Student: The target is a DUF4351 domain-containing protein from unclassified Leptolyngbyaceae, possibly just one domain of it: MEIRTSWGEQATRAALPIPQGSLILRQLKRRVGEVPEPLVERIEELPIDQLEALGEDLLDFSSTTDLERWLVTNYQ

The starting antibody Fv is: VH: QVQLVQSGAEVKKPGASVKVSCKAFGYTFTSYNIHWVRQAPGQGLEWVGWINPRNGRTRYAQKFQGRVTMTRDTSISTAYMELSRLRSDDTAVYYCARSTGFKNLAFDSWGQGTMVTVSS VL: DIQMTQSPSSVSASVGDRVTIACQASQYIRNFLNWYQQRPGKAPQLLIYAASNLQSGVPSRFSGSGSGTDFTLTINSLQPEDFATYYCQQDDTLPFTFGGGTKLEIK

Backbone model:
Amino acid sequence: MEIRTSWGEQATRAALPIPQGSLILRQLKRRVGEVPEPLVERIEELPIDQLEALGEDLLDFSSTTDLERWLVTNYQ
Amino acid sequence: QVQLVQSGAEVKKPGASVKVSCKAFGYTFTSYNIHWVRQAPGQGLEWVGWINPRNGRTRYAQKFQGRVTMTRDTSISTAYMELSRLRSDDTAVYYCARSTGFKNLAFDSWGQGTMVTVSS
Amino acid sequence: DIQMTQSPSSVSASVGDRVTIACQASQYIRNFLNWYQQRPGKAPQLLIYAASNLQSGVPSRFSGSGSGTDFTLTINSLQPEDFATYYCQQDDTLPFTFGGGTKLEIK
């Protein structure tokens, strides 16, 4: 297993490659604007396969409402 | 054409379990959630819970927590709902329904329903 | 849980009439309100999603309005096939909940 695939490892963010969740959050901010902190926390907890799905679907987002609904339908 | 086809009617005694199936046709099964909704005779609709077929994750209404299990088999595009420790007030038609994409969560396709009768 | 209250519980009307059905949520649900039609012995069918959006294939005589807590389904120029039970449903907050239904009967 490559070290960069573990989202649960305790490490300083400055010492490791940018996690996939951080890339998704930057893309979300460009697409829908500021993401509320509770949703940020939910996204940071997503498994890799769900982050990849979010990365594909966010291209069609137009508001944070789309993100909220995505989280309901794709993650709990 | 989107279609959900459910298993046939069941008659059960109190304390038993029932497992209802819902086979999906005409769309990518793993791309939409499956909900279960029940309707007691002459009564309204009640949401039981849902399953994400991609990963098997579930959410149940609190009143069913501990008695309901929702599963799926992606190789045959089929969702299941199992309800245990049945009692007479579980008598209802059980529907499966698909929620649309993330832009809305409405139930845009429904199975035909499965009557479950619980009687001594 | 969010309680959904429909009124009236039943209504008698004639072909050609205009009918209005109300739905009230116990808390703010934005526009996350859906309407379903259920004919006797049949599964429900989606009519309206997100308060006012007509589902594909549904006749234009159906319309939905409202936001927040107060919502309305309107059926203009009733047809014989419209005699059914109508349910509202919120999809804002889990568990998803339905109104008690409005039975539309022929006069």

All structures and binding outcomes here are computed predictions, not measurements.

What does H:Lys103Ser do, numbering each chain sequentially, with H: for heavy, L: for light and no prefix for the target?

Tutor: In CDR-H3, H:Lys103 lies against the target's Asp60 and Asp66, hydrogen bonding to the backbone of the first and forming a salt bridge with the second. Serine is predicted to be damaging, so the starting design remains the parent. No reliable pose emerges, which suggests that this parent depends on lysine's reach and positive charge.

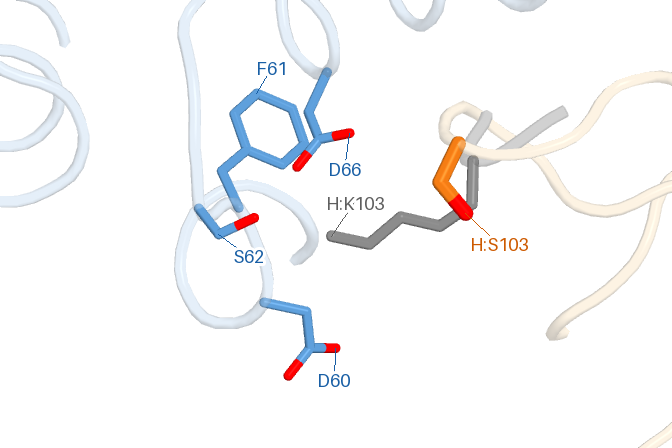
H:Lys103Ser near Asp60, Ser62 and Asp66, with the old side chain gray, the new one orange and target residues blue. Throughout, dashed lines are the polar contacts of just the one model drawn; the text follows the consensus of the predictions, so the two can differ.

Student: What about H:Gly101Pro?

Tutor: This CDR-H3 glycine has no consistent target contact. The variant is predicted to bind more tightly and becomes the parent. The backbone of H:Pro101 hydrogen bonds to Thr73. Proline restricts a backbone that glycine leaves flexible, so it may hold the loop in a suitable shape.

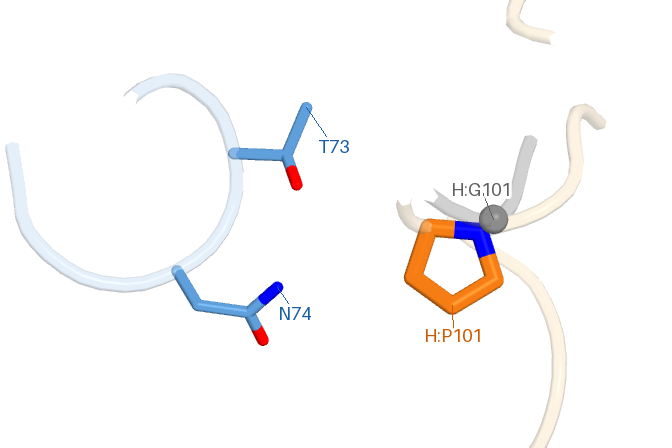
H:Gly101Pro beside the target's Thr73 and Asn74.

Student: How does H:Arg54Ser fare in CDR-H2?

Tutor: In this parent, H:Arg54 forms a salt bridge with Asp57. The mutation is predicted to be tolerated, but is not kept. Serine finds no steady partner, while H:Trp50 gains contact with Val72. The salt bridge may be dispensable, or the added packing may offset its loss.

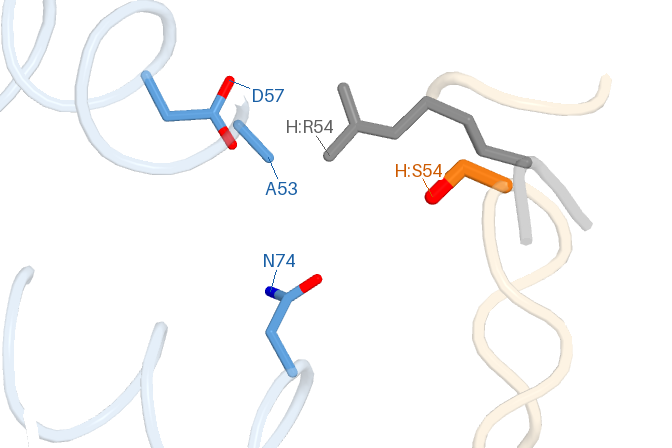
H:Arg54Ser with the target's Ala53, Asp57 and Asn74.

Student: And H:Arg57Ser, in the same loop?

Tutor: That arginine only grazes Gln50, Asn74 and Tyr75. Predicted binding is essentially unchanged, and the parent stays. Serine hydrogen bonds to Gln76, apparently an even trade for the arginine's glancing contacts.

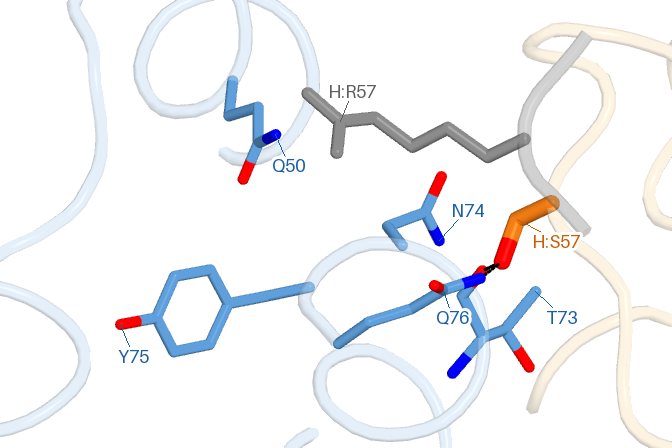
H:Arg57Ser with the target's Gln50, Asn74, Tyr75 and Gln76.

Student: What happens with H:Phe102Tyr?

Tutor: This CDR-H3 ring nestles among Asp57, Asp60, Phe61, Arg69 and Trp70. Tyrosine is predicted to be tolerated in this parent, though it is not adopted. It keeps those contacts except Asp60, so the shared aromatic ring probably preserves enough of the packing here.

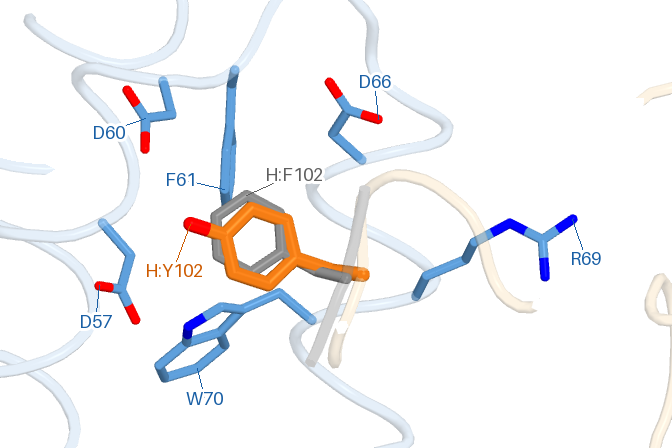
H:Phe102Tyr among the target's Asp57, Asp60, Phe61, Arg69 and Trp70.

Student: What about H:Pro101Trp, next door?

Tutor: The proline makes a backbone hydrogen bond to Thr73. Replacing it is predicted to diminish binding, so it stays. The variant cannot be placed on the target with confidence. Tryptophan may be too bulky, or the loop may miss proline's restraint.

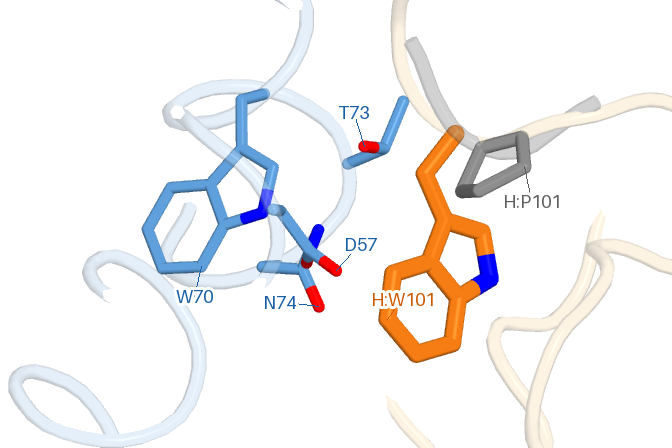
H:Pro101Trp near the target's Asp57, Trp70, Thr73 and Asn74.

Student: On the light chain, what does L:Phe32Tyr do?

Tutor: L:Phe32, in CDR-L1, rests against Thr65 and Arg69. The mutation is predicted to be advantageous and is carried forward. Tyrosine keeps only the Arg69 contact. Elsewhere, H:Arg54 gains a salt bridge with Glu56, H:Arg59 hydrogen bonds to the Thr73 backbone and H:Leu105 meets Val72, while H:Pro101 loses its bond to Thr73. The new hydroxyl has no evident partner, so the benefit may come from this wider adjustment.

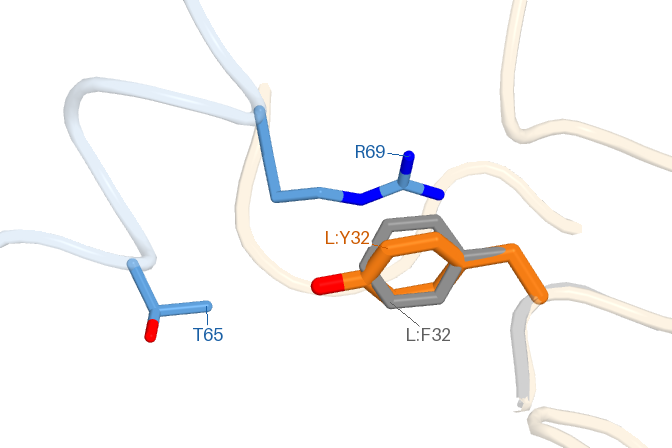
L:Phe32Tyr by the target's Thr65 and Arg69, with the old binder laid onto the new pose.

Student: And L:Asp92Gln, in CDR-L3?

Tutor: The aspartate just brushes Arg69 and Val72. The variant is predicted to bind about as well as the parent, which is retained. Glutamine makes the same faint contacts, suggesting that the charge here matters little.

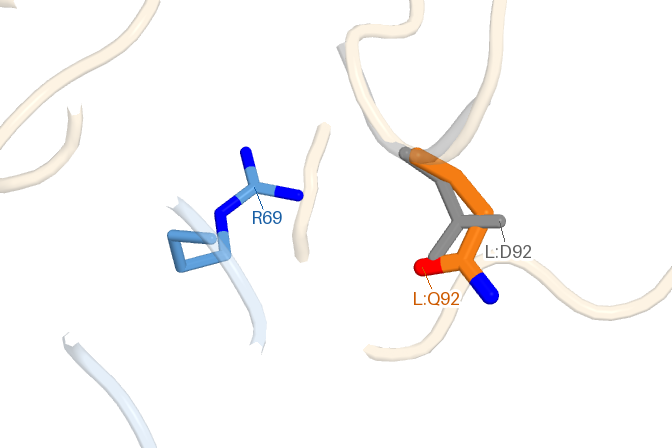
L:Asp92Gln beside the target's Arg69.

Student: How does H:Leu105Asp compare with the parent?

Tutor: H:Leu105, in CDR-H3, sits against Arg69 and Val72. With aspartate, the Fv is predicted to bind far more weakly, so leucine stays. There is no dependable pose to inspect. Although Arg69 is positively charged, this spot probably calls for nonpolar packing, which a short, charged side chain cannot supply.

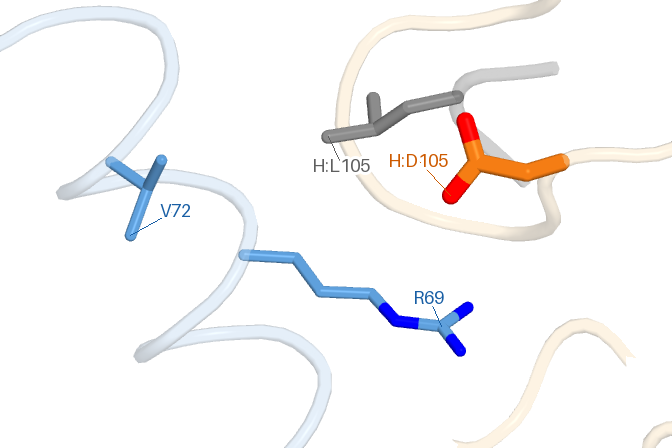
H:Leu105Asp with the target's Arg69 and Val72.

Student: What about H:Leu105Phe?

Tutor: This puts a ring where leucine meets Arg69 and Val72. It is predicted to be severely damaging and is dropped. Phenylalanine touches Arg69 and Thr73 but not Val72, and L:Phe96 also loses its contact with Val72. Hydrophobicity alone seems insufficient, and leucine's size and branched shape probably matter too.

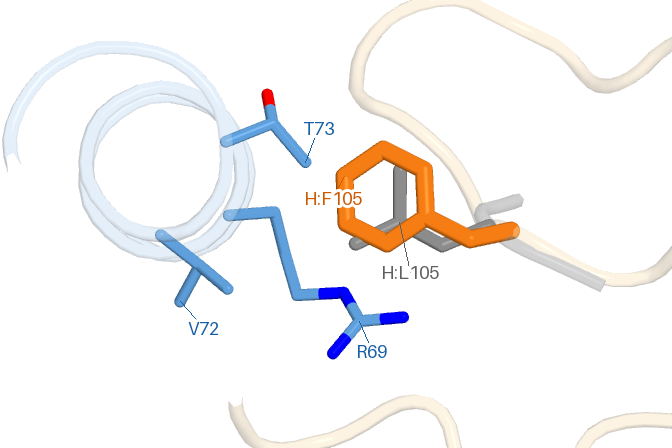
H:Leu105Phe with the target's Arg69, Val72 and Thr73.

Student: What does H:Phe102Tyr do now that the parent carries L:Tyr32?

Tutor: Here the phenylalanine contacts Asp57, Asp60, Phe61, Asp66, Arg69 and Trp70. This time tyrosine is predicted to diminish binding greatly, and the parent stands. The Asp60 contact is again lost, as are the hydrogen bonds from H:Arg59 to the Thr73 backbone and from H:Lys103 to Ser62. In exchange, H:Asn52 bonds to Asn74, the H:Pro101 backbone bonds to Thr73, and H:Leu105 touches Thr73.

These trades do not readily explain so large a drop. The extra hydroxyl may be harder to accommodate in this parent's arrangement.

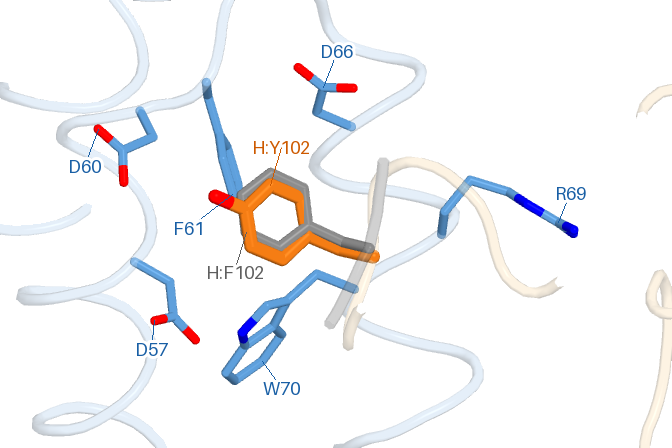
H:Phe102Tyr among the target's Asp57, Asp60, Phe61, Asp66, Arg69 and Trp70.

Student: And H:Phe102Asn?

Tutor: It replaces the same ring, set against Phe61, Trp70 and their charged neighbors. Much weaker binding is predicted, so phenylalanine remains. Asparagine reaches only Phe61, Asp66 and Trp70. H:Arg54 gains packing against Ala53 and Glu56, but H:Arg59 loses its bond to Thr73. A small polar amide probably leaves much of the ring's space unfilled.

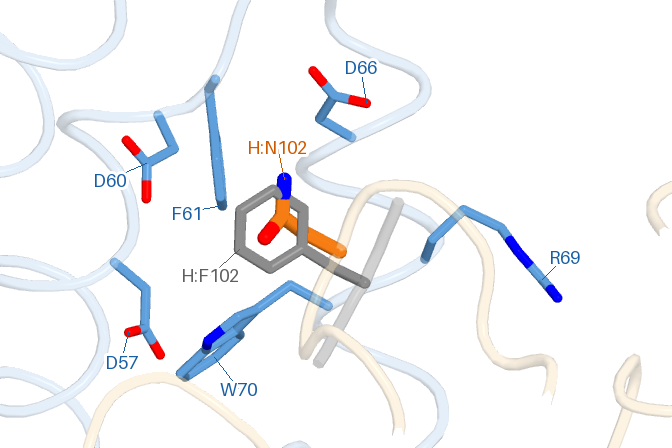
H:Phe102Asn amid target residues including Phe61, Asp66 and Trp70.

Student: What comes of L:Tyr32Arg?

Tutor: The tyrosine lies along Arg69. Arginine is predicted to be highly damaging and is not kept. No convincing pose is found. Both phenylalanine and tyrosine offer Arg69 an aromatic surface, whereas another positive charge may repel it.

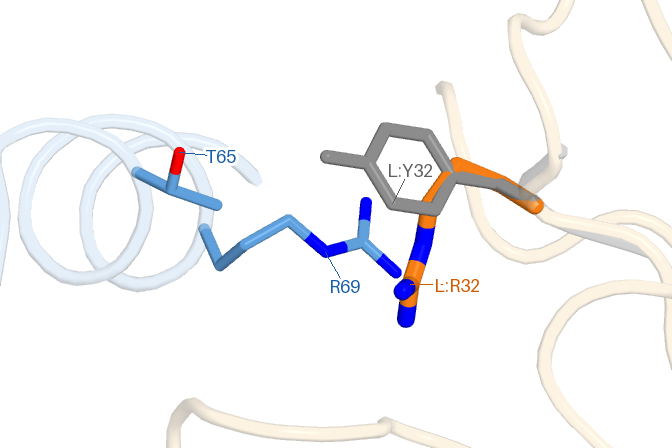
L:Tyr32Arg by the target's Thr65 and Arg69, with the variant laid onto the parent's pose.

Student: What about H:Asn33Asp, in CDR-H1?

Tutor: H:Asn33 hydrogen bonds to the Thr73 backbone in the starting design, but has no stable contact in this parent. The mutation is predicted to boost binding, and the variant becomes the parent. Aspartate itself only skims Thr73, while H:Trp50 gains packing against Asn74 and H:Asn55 a hydrogen bond to Gln50. The benefit may therefore be indirect, through the seating of CDR-H2.

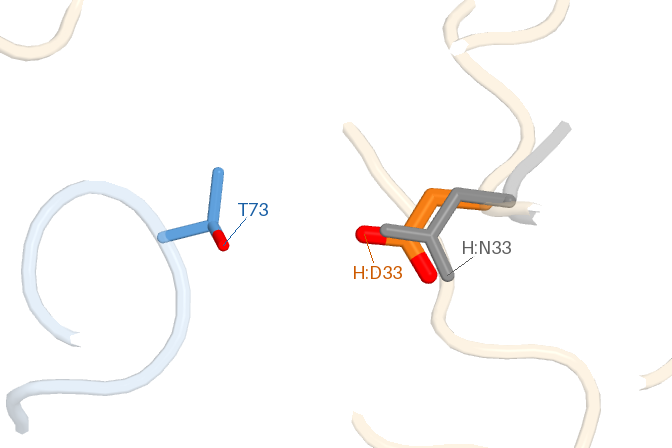
H:Asn33Asp beside the target's Thr73.

Student: How does L:Asp91Pro fare?

Tutor: This CDR-L3 aspartate holds Arg69 through both a salt bridge and a backbone hydrogen bond. Proline is predicted to diminish binding sharply, leaving the parent in place. The variant's pose is uncertain. Proline removes the negative charge and may also bend the backbone away from Arg69.

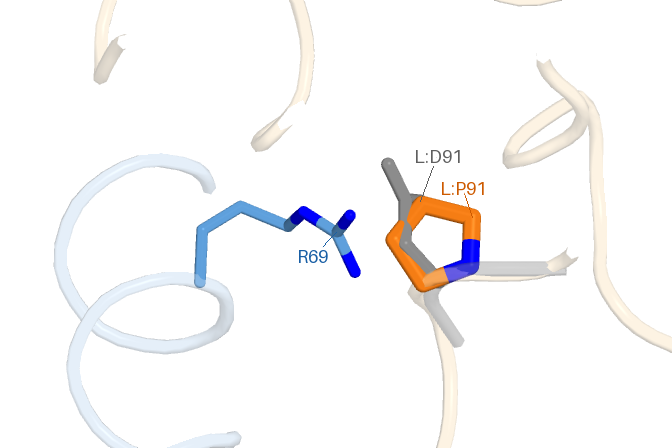
L:Asp91Pro by the target's Arg69, with the variant laid onto the parent's pose.

Student: And L:Asp91Ser?

Tutor: The same two links to Arg69 are involved. This variant is also predicted to bind far more weakly and is set aside. Serine makes no lasting contact, and the pose shifts. H:Arg54 loses its salt bridge with Glu56, H:Phe102 its contact with Asp57, and H:Lys103 its bond to the Asp60 backbone. Since serine lacks proline's backbone constraint, the missing charge is the likeliest common cause.

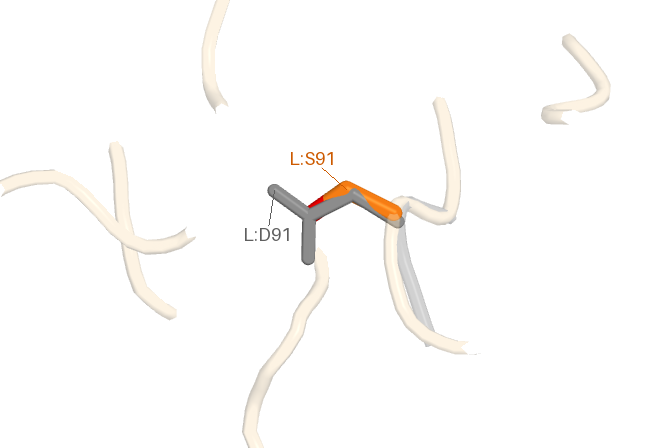
L:Asp91Ser, with the old binder laid onto the new pose and no target residue close enough to draw.

Student: What does H:Lys103Ser do in the current parent?

Tutor: The lysine now hydrogen bonds to Ser62 and the Asp60 backbone, and lies against Asp66 in a salt bridge. Serine is predicted to be tolerated here, unlike in the starting design, but is not adopted. It scarcely reaches Asp66, while L:Leu94 gains contact with Thr73. The mutations carried forward may have made the interface less reliant on this lysine.

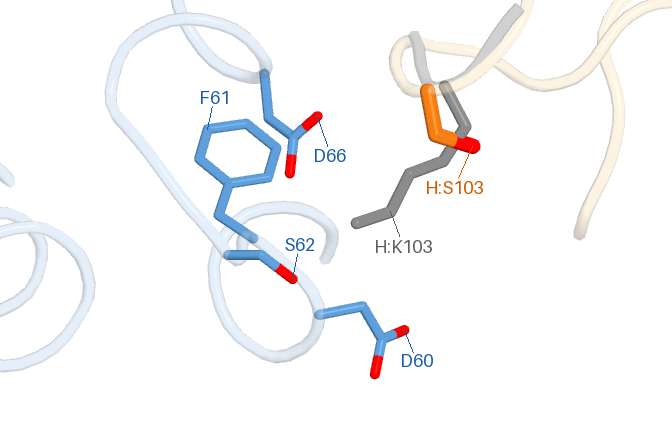
H:Lys103Ser near the target's Asp60, Ser62 and Asp66.

Student: What about H:Phe102Leu?

Tutor: The ring still touches Asp57, Asp60, Phe61, Asp66, Arg69 and Trp70. Leucine is predicted to be very damaging, so the parent is unchanged. No trustworthy pose results. Although hydrophobic, leucine probably cannot replace a broad, flat ring against Phe61 and Trp70.

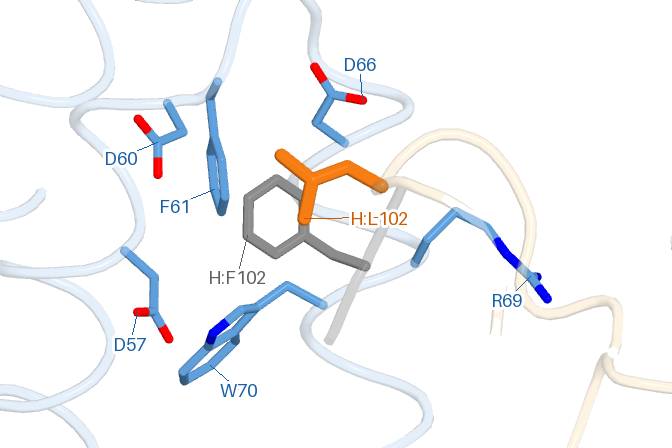
H:Phe102Leu amid target residues including Asp60, Phe61 and Trp70.

Student: Which design comes out best overall?

Tutor: The one carrying H:Asn33Asp + H:Gly101Pro + L:Phe32Tyr. It is predicted to bind far more tightly than the start, with moderate confidence in its modelled interface: VH: QVQLVQSGAEVKKPGASVKVSCKAFGYTFTSYDIHWVRQAPGQGLEWVGWINPRNGRTRYAQKFQGRVTMTRDTSISTAYMELSRLRSDDTAVYYCARSTPFKNLAFDSWGQGTMVTVSS VL: DIQMTQSPSSVSASVGDRVTIACQASQYIRNYLNWYQQRPGKAPQLLIYAASNLQSGVPSRFSGSGSGTDFTLTINSLQPEDFATYYCQQDDTLPFTFGGGTKLEIK

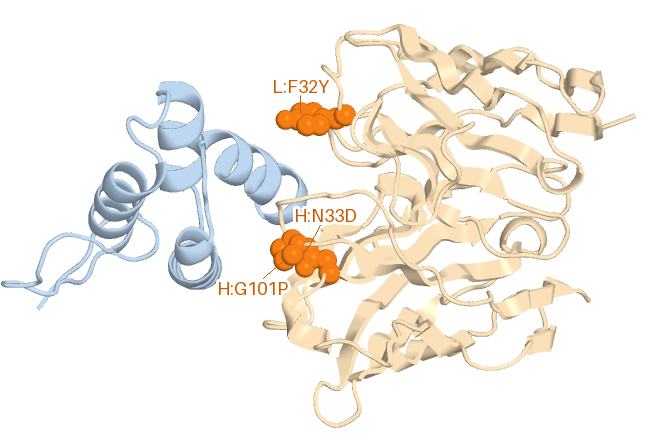
The whole final complex, with the target pale blue, the binder pale orange and side chains that differ from the start as orange spheres.

Student: So what does this target want from a binder?

Tutor: The predictions favor phenylalanine at H:102, against Phe61 and Trp70, and a close fit around Arg69. That fit involves aspartate at L:91 to pair with the charge, an aromatic ring at L:32, preferably tyrosine, and leucine at H:105 spanning Arg69 and Val72. They also favor proline at H:101 and aspartate at H:33, probably for their influence on the loops more than for direct contact.

Positive side chains complement the target's acidic residues in the final model: H:Arg54 pairs with Glu56 and Asp57, H:Arg57 with Asp49, and H:Lys103 with Asp66. Yet serine is predicted to be tolerated at each in at least one parent, as is glutamine at L:92.

The predictions argue against removing the charge at L:91, or placing arginine at L:32, aspartate or phenylalanine at H:105, tryptophan at H:101, or asparagine or leucine at H:102. Tyrosine at H:102 and serine at H:103 call for caution, since each is predicted to be tolerated in one parent and damaging in another.